User: The target is an Spx/MgsR family RNA polymerase-binding regulatory protein from a Gammaproteobacteria bacterium.

Target sequence: MTKIYGIRSCDTCRKALAWLASHHIKYEFIDLRADGIDEGLVRRWQKVAGWETLLNKRSITWRKIPPFDREDLNADKACELILSFPTVMKRPVLDNGKQVILGFNGLSYDKLQLK

Starting antibody Fv, numbered sequentially along each chain: VH: DVQLQESGPSLVKPSQTLSLTCSVTGDSVTKNNWSWIRKFPGNRLEYMGFVTRSGSAFYNPSLKSRISITRDTSKNQYYLDLNSVTTEDTATYYCANYNLQYWGQGTLVTVSA VL: DIVLTQSPATLSVTPGNSVSLSCRASQSIIDDLHWYQQKSHESPRLLIKYTNMLESGIPSRFSGSGSGTDFTLSINSVETEDFGMYFCQQSFDLIGTFGGGTKLEIK

Predicted starting complex, target first:
Amino acid sequence: MTKIYGIRSCDTCRKALAWLASHHIKYEFIDLRADGIDEGLVRRWQKVAGWETLLNKRSITWRKIPPFDREDLNADKACELILSFPTVMKRPVLDNGKQVILGFNGLSYDKLQLK
Amino acid sequence: DVQLQESGPSLVKPSQTLSLTCSVTGDSVTKNNWSWIRKFPGNRLEYMGFVTRSGSAFYNPSLKSRISITRDTSKNQYYLDLNSVTTEDTATYYCANYNLQYWGQGTLVTVSA
Amino acid sequence: DIVLTQSPATLSVTPGNSVSLSCRASQSIIDDLHWYQQKSHESPRLLIKYTNMLESGIPSRFSGSGSGTDFTLSINSVETEDFGMYFCQQSFDLIGTFGGGTKLEIK
């Protein structure tokens, strides 16, 4: 089952959901803020995509975190930031157990249809 | 389920430090962000601050010079220290998780000479 | 600070009727608005998170709506157990703020 983690009111998340629906891909949507994410999921996504790629340094949440708490980052500190403040993570995250895709564009999602 | 319990004195004298403990069961204090909230007479609620999973603390600017939130991971507890209290600090104090889903029962603290 | 203004301060209603409670933010908070109920001698209880997401265990007669600066908590067919204080709270800031509350009382 394809799982997509995000926020329904986010433009990029809406585009991703629309793409999945138009391509008849079944999915479960998981709200990052309500349903939570766990350390195992974040560690998996960091391993596949890299901890730096997973952070959204353009987010409003990122700007509100004091510099001391967001400097000298590594995989462990980034994981703790995401678990403390899920909205600092890039969204959506699509995970079907085999592939992990961050954000949305049609080219990246075309990979879901490879033979 | 997560349960939170406040403990500490019910009476504190002006100029002293108010110290409260929150005991957490059903979750590890290292696995969530944890908050202190207070309710004044007259039904006004104030978010005082919180401590993160990594032990960093974030405070309401109105309390910044007087407040400290710390934790003891071996006891699964976190703490509120509020320095230099006045009668205006009389309130019911609650501990809660960061998202304010689980709340303690609250403890009334009166600041009086 | 983001100021949340709740209105009315007091709302009297006959059980069985429906009501709406207002929360207005001094600046846009997108959808980071939450609703709490507090009855006498109890701790606050989360009802609605992120504008319209009903918390587990809360009766479906409660619903939330709005966006940006204007938010509404609706209670269809008020029951006697619903009387008490209602607070809105924003989490747009790391240290959020609360509204002044609306007292829902029997008419």
């Amino acid at each position: 089952m394809t799982k997509i983690y995000g926020i329904r009111s986010c433009d990029t998340c809406r585009k991703a959901l629309a793409w999945l629906a138009s391509h008849h891909i079944k999915y479960e949507f998981i709200d990052l803020r309500a349903d939570g994410i766990d350390e195992g999921l974040v560690r998996r996504w960091q391993k596949v995509a890299g901890w730096e790629t997973l952070l959204n340094k353009r987010s409003i949440t990122w700007r509100k975190i004091p510099p001391f708490d967001r400097e000298d980052l590594n995989a462990d500190k980034a994981c703790e930031l995401i678990l403390s403040f899920p909205t600092v993570m890039k969204r959506p995250v699509l995970d079907n157990g085999k592939q992990v895709i961050l954000g949305f564009n049609g080219l990246s999602y075309d990979k879901l249809q490879l033979k | 389920d997560v349960q939170l319990q406040e403990s500490g004195p019910s009476l504190v004298k002006p100029s002293q430090t108010l110290s409260l403990t929150c005991s957490v069961t059903g979750d590890s204090v290292t696995k969530n962000n944890w908050s202190w909230i207070r309710k004044f007479p007259g039904n006004r609620l104030e978010y005082m601050g919180f401590v993160t999973r990594s032990g960093s603390a974030f405070y309401n600017p109105s309390l910044k010079s007087r407040i400290s939130i710390t934790r003891d991971t071996s006891k699964n507890q976190y703490y509120l220290d509020l320095n230099s209290v006045t009668t205006e600090d009389t309130a019911t104090y609650y501990c809660a998780n960061y998202n304010l889903q689980y709340w303690g029962q609250g403890t009334l603290v009166t600041v009086s000479a | 600070d983001i100021v949340l203004t709740q209105s009315p301060a007091t709302l009297s209603v006959t059980p069985g009727n429906s009501v709406s409670l207002s929360c207005r933010a001094s600046q846009s908070i997108i959808d980071d608005l939450h609703w709490y109920q507090q009855k006498s001698h109890e701790s606050p209880r989360l009802l609605i998170k992120y504008t319209n997401m009903l918390e587990s265990g809360i009766p479906s007669r409660f619903s939330g709506s709005g966006s940006g600066t204007d938010f509404t908590l609706s209670i269809n067919s008020v029951e006697t157990e619903d009387f008490g204080m209602y607070f809105c709270q924003q989490s747009f800031d790391l240290i959020g703020t609360f509204g002044g509350g609306t007292k829902l009382e029997i008419k």

Advisor: Every structure and outcome here comes from computational prediction, and none is an experimental measurement.

User: True or false: relative to the starting design, VH F58L + VL K49Y would favor binding.

Advisor: True, as predicted, and this mutant becomes the template for further swaps. In CDR-H2, F58 packs against target P66 and F85, whereas leucine only grazes P66. The framework tyrosine keeps the lysine's contact with target A34, which VL M53 no longer touches, and VH S54 gains a hydrogen bond to target D69. An uncharged ring may suit alanine better than lysine does, but neither swap can be credited alone.

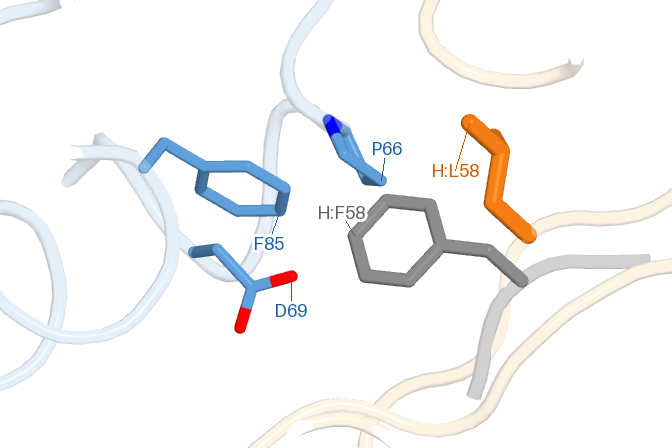
VH F58L near target P66, D69 and F85, with the old side chain gray, the new one orange and target residues blue. Here and below, any dashes link polar atoms that lie close in one sampled model; a bond that most other predictions lack is treated as absent in the text.

User: Should VH R53K be considered a gain-of-binding variant?

Advisor: No, it is predicted to lose a great deal of binding. This CDR-H2 arginine forms a salt bridge with target E80 and lies against L83 and S84 on the same helix. Lysine yields no reliable pose, so its contacts are unknown. Since the charge is preserved, arginine's reach and broad guanidinium group probably matter.

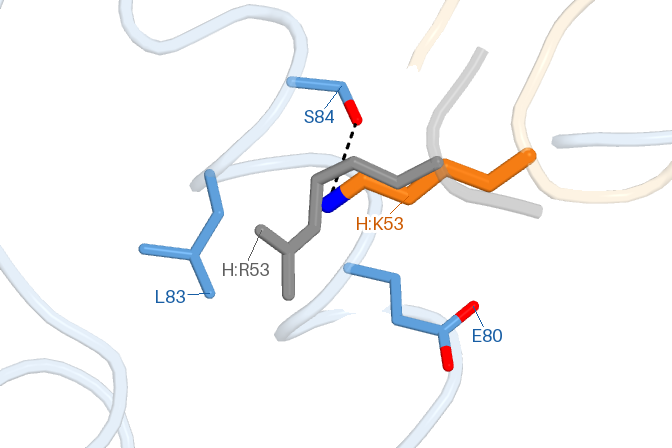
VH R53K with target E80, L83 and S84.

User: Suppose someone swaps in VL L94V. Is that an upgrade?

Advisor: No, the model sees a large downgrade. From CDR-L3, leucine spans target K64 and F85, while the shorter valine reaches only K64. The pose shifts, and despite new VH packing on target P66 and F85, three polar links go: VH N33 to target S84, VL D32 to target R33, and the VL F92 backbone to target K64. Leucine's length seems to help seat the whole Fv.

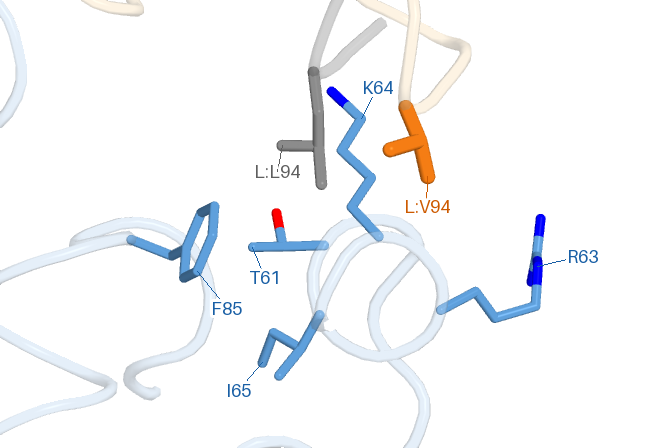
VL L94V among target T61, R63, K64, I65 and F85.

User: Does VH F50Y enhance binding?

Advisor: No, it reduces predicted binding. The CDR-H2 ring still rests on target F85, and the added hydroxyl allows a hydrogen bond to the backbone of target K64. However, the pose moves, and VL D31 and D32 both lose their salt bridges to target R33. That arginine picks up hydrogen bonds from VH N99 and VL H34, apparently a poor trade.

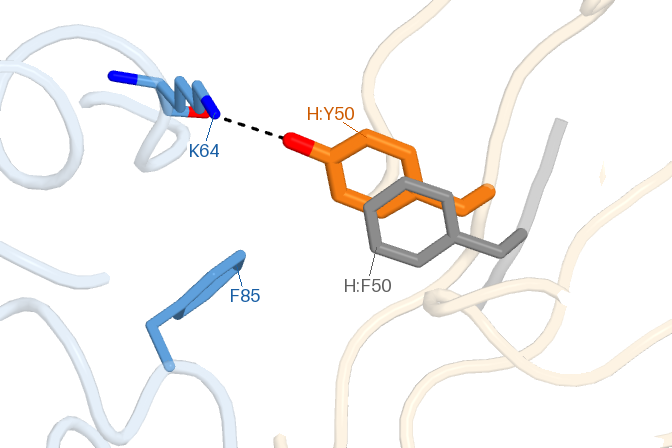
VH F50Y beside target K64 and F85.

User: Does VH T52I improve binding, or is it a liability?

Advisor: It improves computed binding and joins the template. Both side chains pack on target F85, but isoleucine replaces threonine's hydroxyl with hydrocarbon, plausibly a better match for an aromatic ring. Next door, the VH R53 backbone gains a hydrogen bond to target S84.

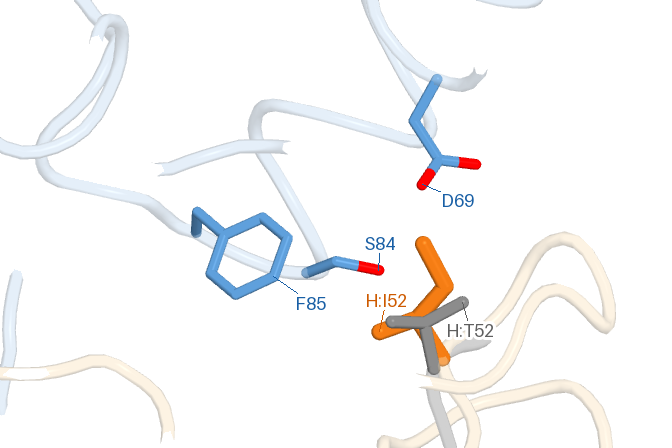
VH T52I with target D69, S84 and F85.

User: Does VH N33I + VL I30P improve complementarity at the interface?

Advisor: No, modelled binding worsens sharply. N33 in CDR-H1 hydrogen-bonds to both the side chain and backbone of target S84, where isoleucine can only pack. VH R53 also loses its hold on that serine. In CDR-L1, I30 just brushes target I60, and proline makes no lasting contact. The missing hydrogen bonds are a likely cause, though proline may also disturb its loop.

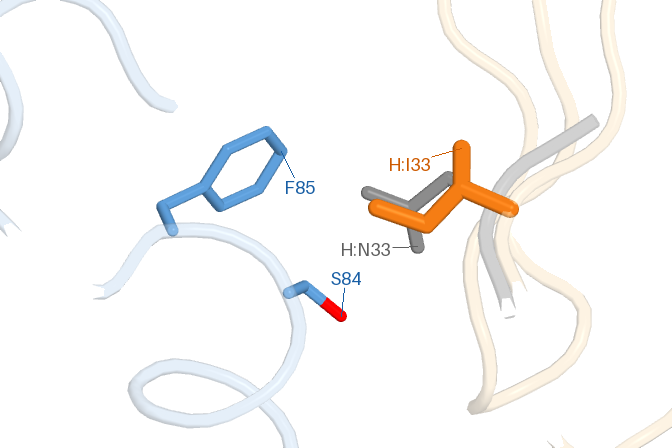
VH N33I next to target S84 and F85.

User: True or false: relative to the template, VL Y50W would favor binding.

Advisor: False; it is expected to disfavor binding. The CDR-L2 tyrosine lies against target R33. Tryptophan keeps that contact and adds target A34, but VL M53 comes away from target D31. The bulkier ring may fit less comfortably despite touching more.

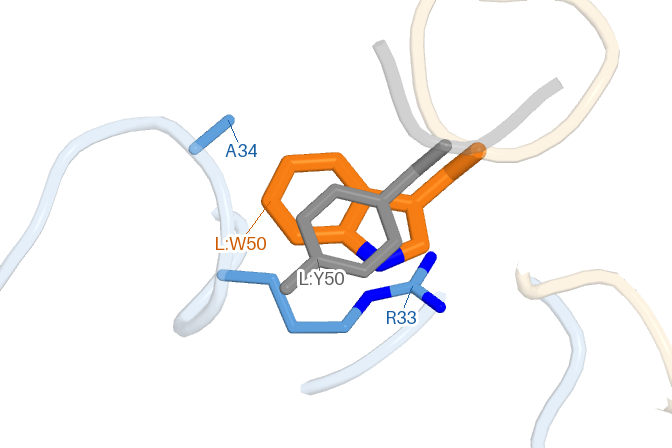
VL Y50W with target R33 and A34.

User: Would VH S56N + VL Y50T count as a gain-of-binding variant?

Advisor: No, it loses binding in the prediction. Asparagine preserves the serine's hydrogen bond from CDR-H2 to target D69 and adds packing on F68. Threonine still touches target R33, and VL M53 again leaves target D31. Giving up an aromatic face beside arginine could be the cost, but the two effects cannot be separated.

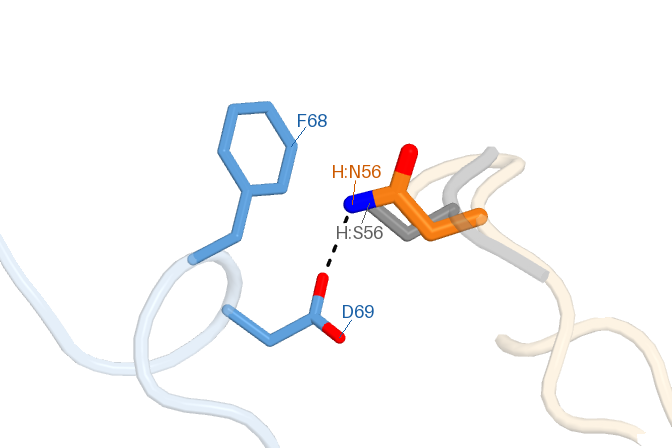
VH S56N beside target F68 and D69.

User: Would swapping in VH F50W + VL Y50Q be an upgrade?

Advisor: No, it is a steep predicted downgrade. Tryptophan packs on target F85 as phenylalanine does. Glutamine stays against target R33 and adds a hydrogen bond to it, while VL M53 loses target D31 once more. These contacts hardly explain so large a drop; crowding by tryptophan and loss of the tyrosine ring are both possible.

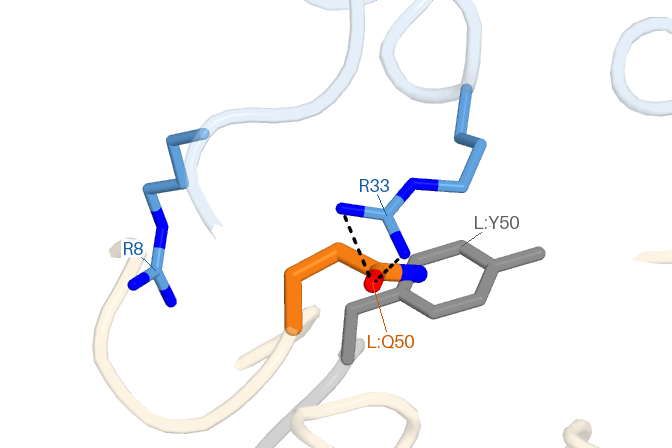
VL Y50Q with target R8 and R33.

User: Does the VH N33S + F50W variant enhance binding?

Advisor: No, computed binding is reduced. Serine scarcely reaches target S84, so both of asparagine's hydrogen bonds vanish, and VH R53 stops packing there too. Tryptophan still meets target F85. Either swap could contribute, but the result suggests that polarity alone is insufficient at VH 33.

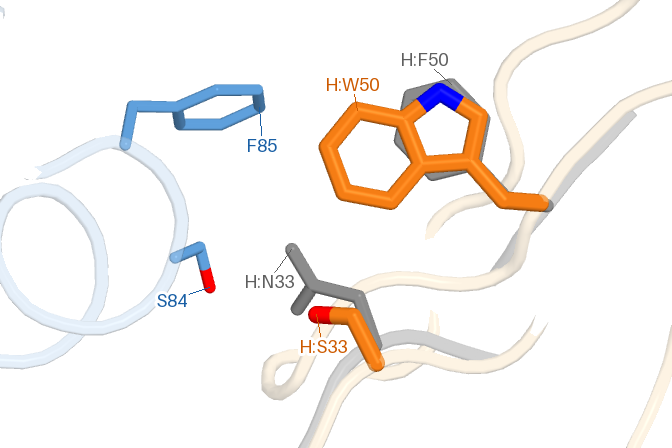
VH N33S + F50W near target S84 and F85.

User: Is VL F92M + D93S an improvement or a liability?

Advisor: It is a severe liability in the model. Methionine retains the backbone hydrogen bond from CDR-L3 to target K64 but loses phenylalanine's packing on I60. Position 93 only skims that lysine, as aspartate or serine. The visible changes are small for such a fall, though removing a negative charge near K64 might matter.

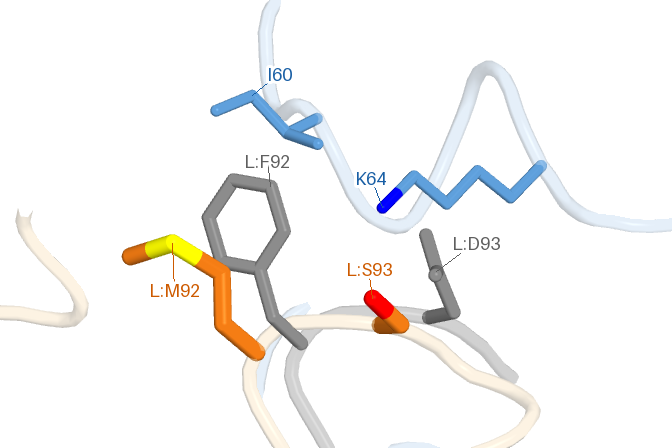
VL F92M + D93S with target I60 and K64.

User: Does VH N33E + VL D31N make the interface more complementary?

Advisor: No, predicted binding is much worse, and the pose is too uncertain to read new contacts from. In the template, VH N33 hydrogen-bonds to target S84, while VL D31 in CDR-L1 hydrogen-bonds to target S9 and pairs with R33. Glutamate lacks asparagine's donor group, and asparagine lacks aspartate's charge, so two anchors may be weakened together.

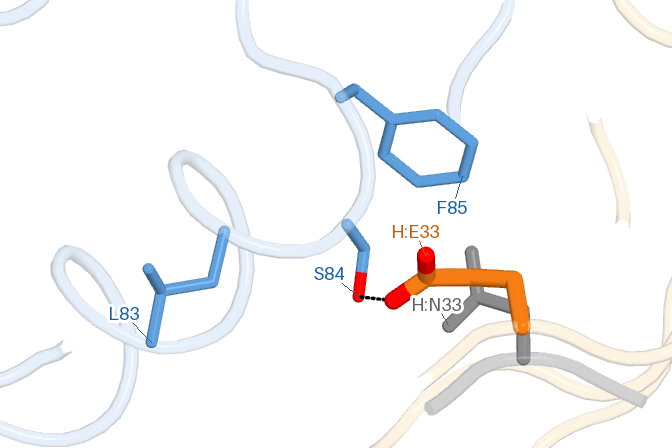
VH N33E near target L83, S84 and F85.

User: True or false: VH F50L + VL F92N would favor binding over the template.

Advisor: False; predicted binding is essentially unaffected, so the template stands. Leucine has no consistent contact with target F85 or anything else on the target. Asparagine gives up target I60 but keeps the backbone hydrogen bond to K64. Unless the swaps offset each other, neither ring is essential, which casts more suspicion on VL D93S in the earlier mutant.

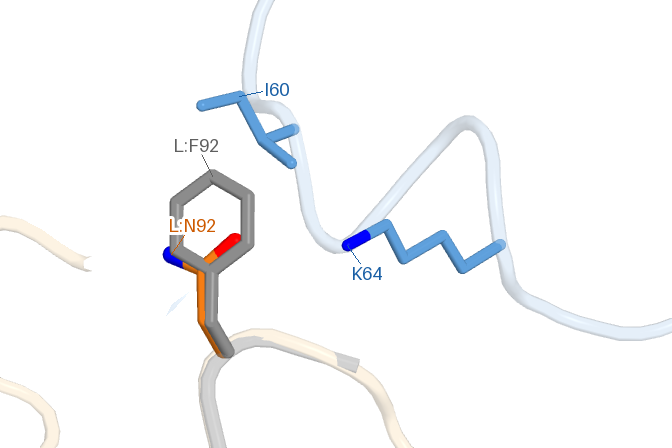
VL F92N beside target I60 and K64.

User: Should VH N99K + VL F92D be considered a gain-of-binding variant?

Advisor: Yes, it gains binding in the prediction, and both swaps enter the template. In CDR-H3, N99 barely meets target R33, whereas lysine packs against D35 in the same target loop and forms a salt bridge with it. Aspartate at VL 92 loses the target I60 packing and the backbone bond to K64, remaining only marginally in touch with that lysine. The new bridge is an appealing explanation, but extra negative charge near K64 may also help.

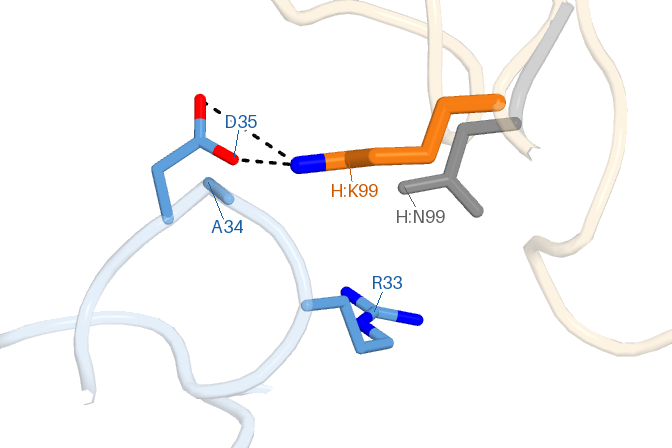
VH N99K with target R33, A34 and D35.

User: Suppose VH I52W + S54K goes in. Is that an upgrade?

Advisor: No, it is a modelled downgrade. Isoleucine packs only on target F85, while tryptophan also spreads over D69, E80, L81 and S84. Lysine gives up the serine's hydrogen bond to target D69 and packs on E80, close to the like-charged target K77. VL D92 gains a salt bridge to target K64, and VL L94 reaches target I65. Repulsion, the lost bond or excess bulk may outweigh these additions.

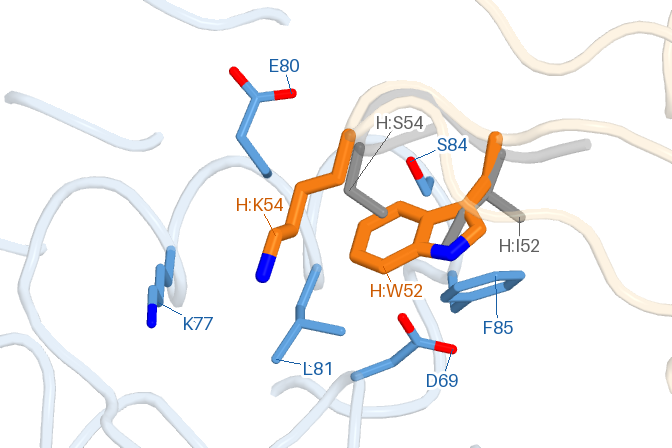
VH I52W + S54K among target D69, K77, E80, L81, S84 and F85.

User: Which design comes out best, and what does this target want from a binder?

Advisor: The best carries VH T52I + F58L + N99K and VL K49Y + F92D. It is predicted to bind far better than the start, with a confidently modelled interface.

Its sequence: VH: DVQLQESGPSLVKPSQTLSLTCSVTGDSVTKNNWSWIRKFPGNRLEYMGFVIRSGSALYNPSLKSRISITRDTSKNQYYLDLNSVTTEDTATYYCANYKLQYWGQGTLVTVSA VL: DIVLTQSPATLSVTPGNSVSLSCRASQSIIDDLHWYQQKSHESPRLLIYYTNMLESGIPSRFSGSGSGTDFTLSINSVETEDFGMYFCQQSDDLIGTFGGGTKLEIK

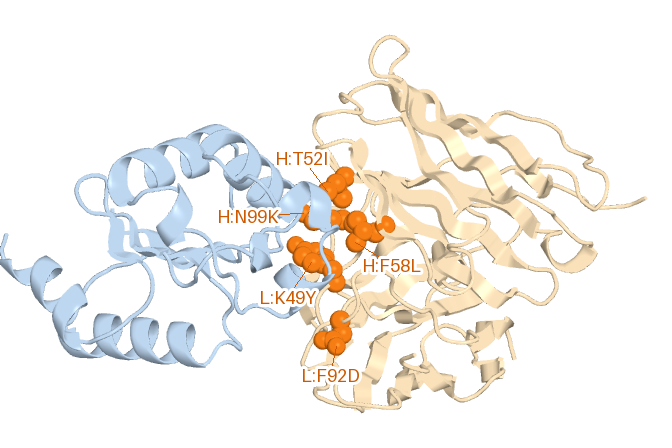
The whole final complex, with the target pale blue, the binder pale orange and side chains that differ from the start as orange spheres.

The predictions favor moderately sized hydrophobic side chains around target F85, especially isoleucine at VH 52 and leucine at VL 94, alongside VH F50, with VH L58 on neighboring target P66. Along the target's E80 to S84 stretch, they favor arginine at VH 53 and the hydrogen-bonding asparagine at VH 33, while serines at VH 54 and 56 serve target D69.

The target's R33 to D35 loop is met by VL D31 and D32 pairing with R33, VL Y50 and Y49 packing on R33 and A34, and VH K99 pairing with D35. Acidic residues in CDR-L3 appear to suit target K64, which forms a salt bridge with VL D93 in this design. Several of these preferences rest on paired swaps and remain tentative.

The predictions argue against lysine at VH 53, shortening VL L94, enlarging the rings at VH 50 or VL 50 and, less certainly, replacing VH N33 or placing a positive charge beside target K77. Added contacts are a poor guide when they displace the salt bridges and hydrogen bonds already in place.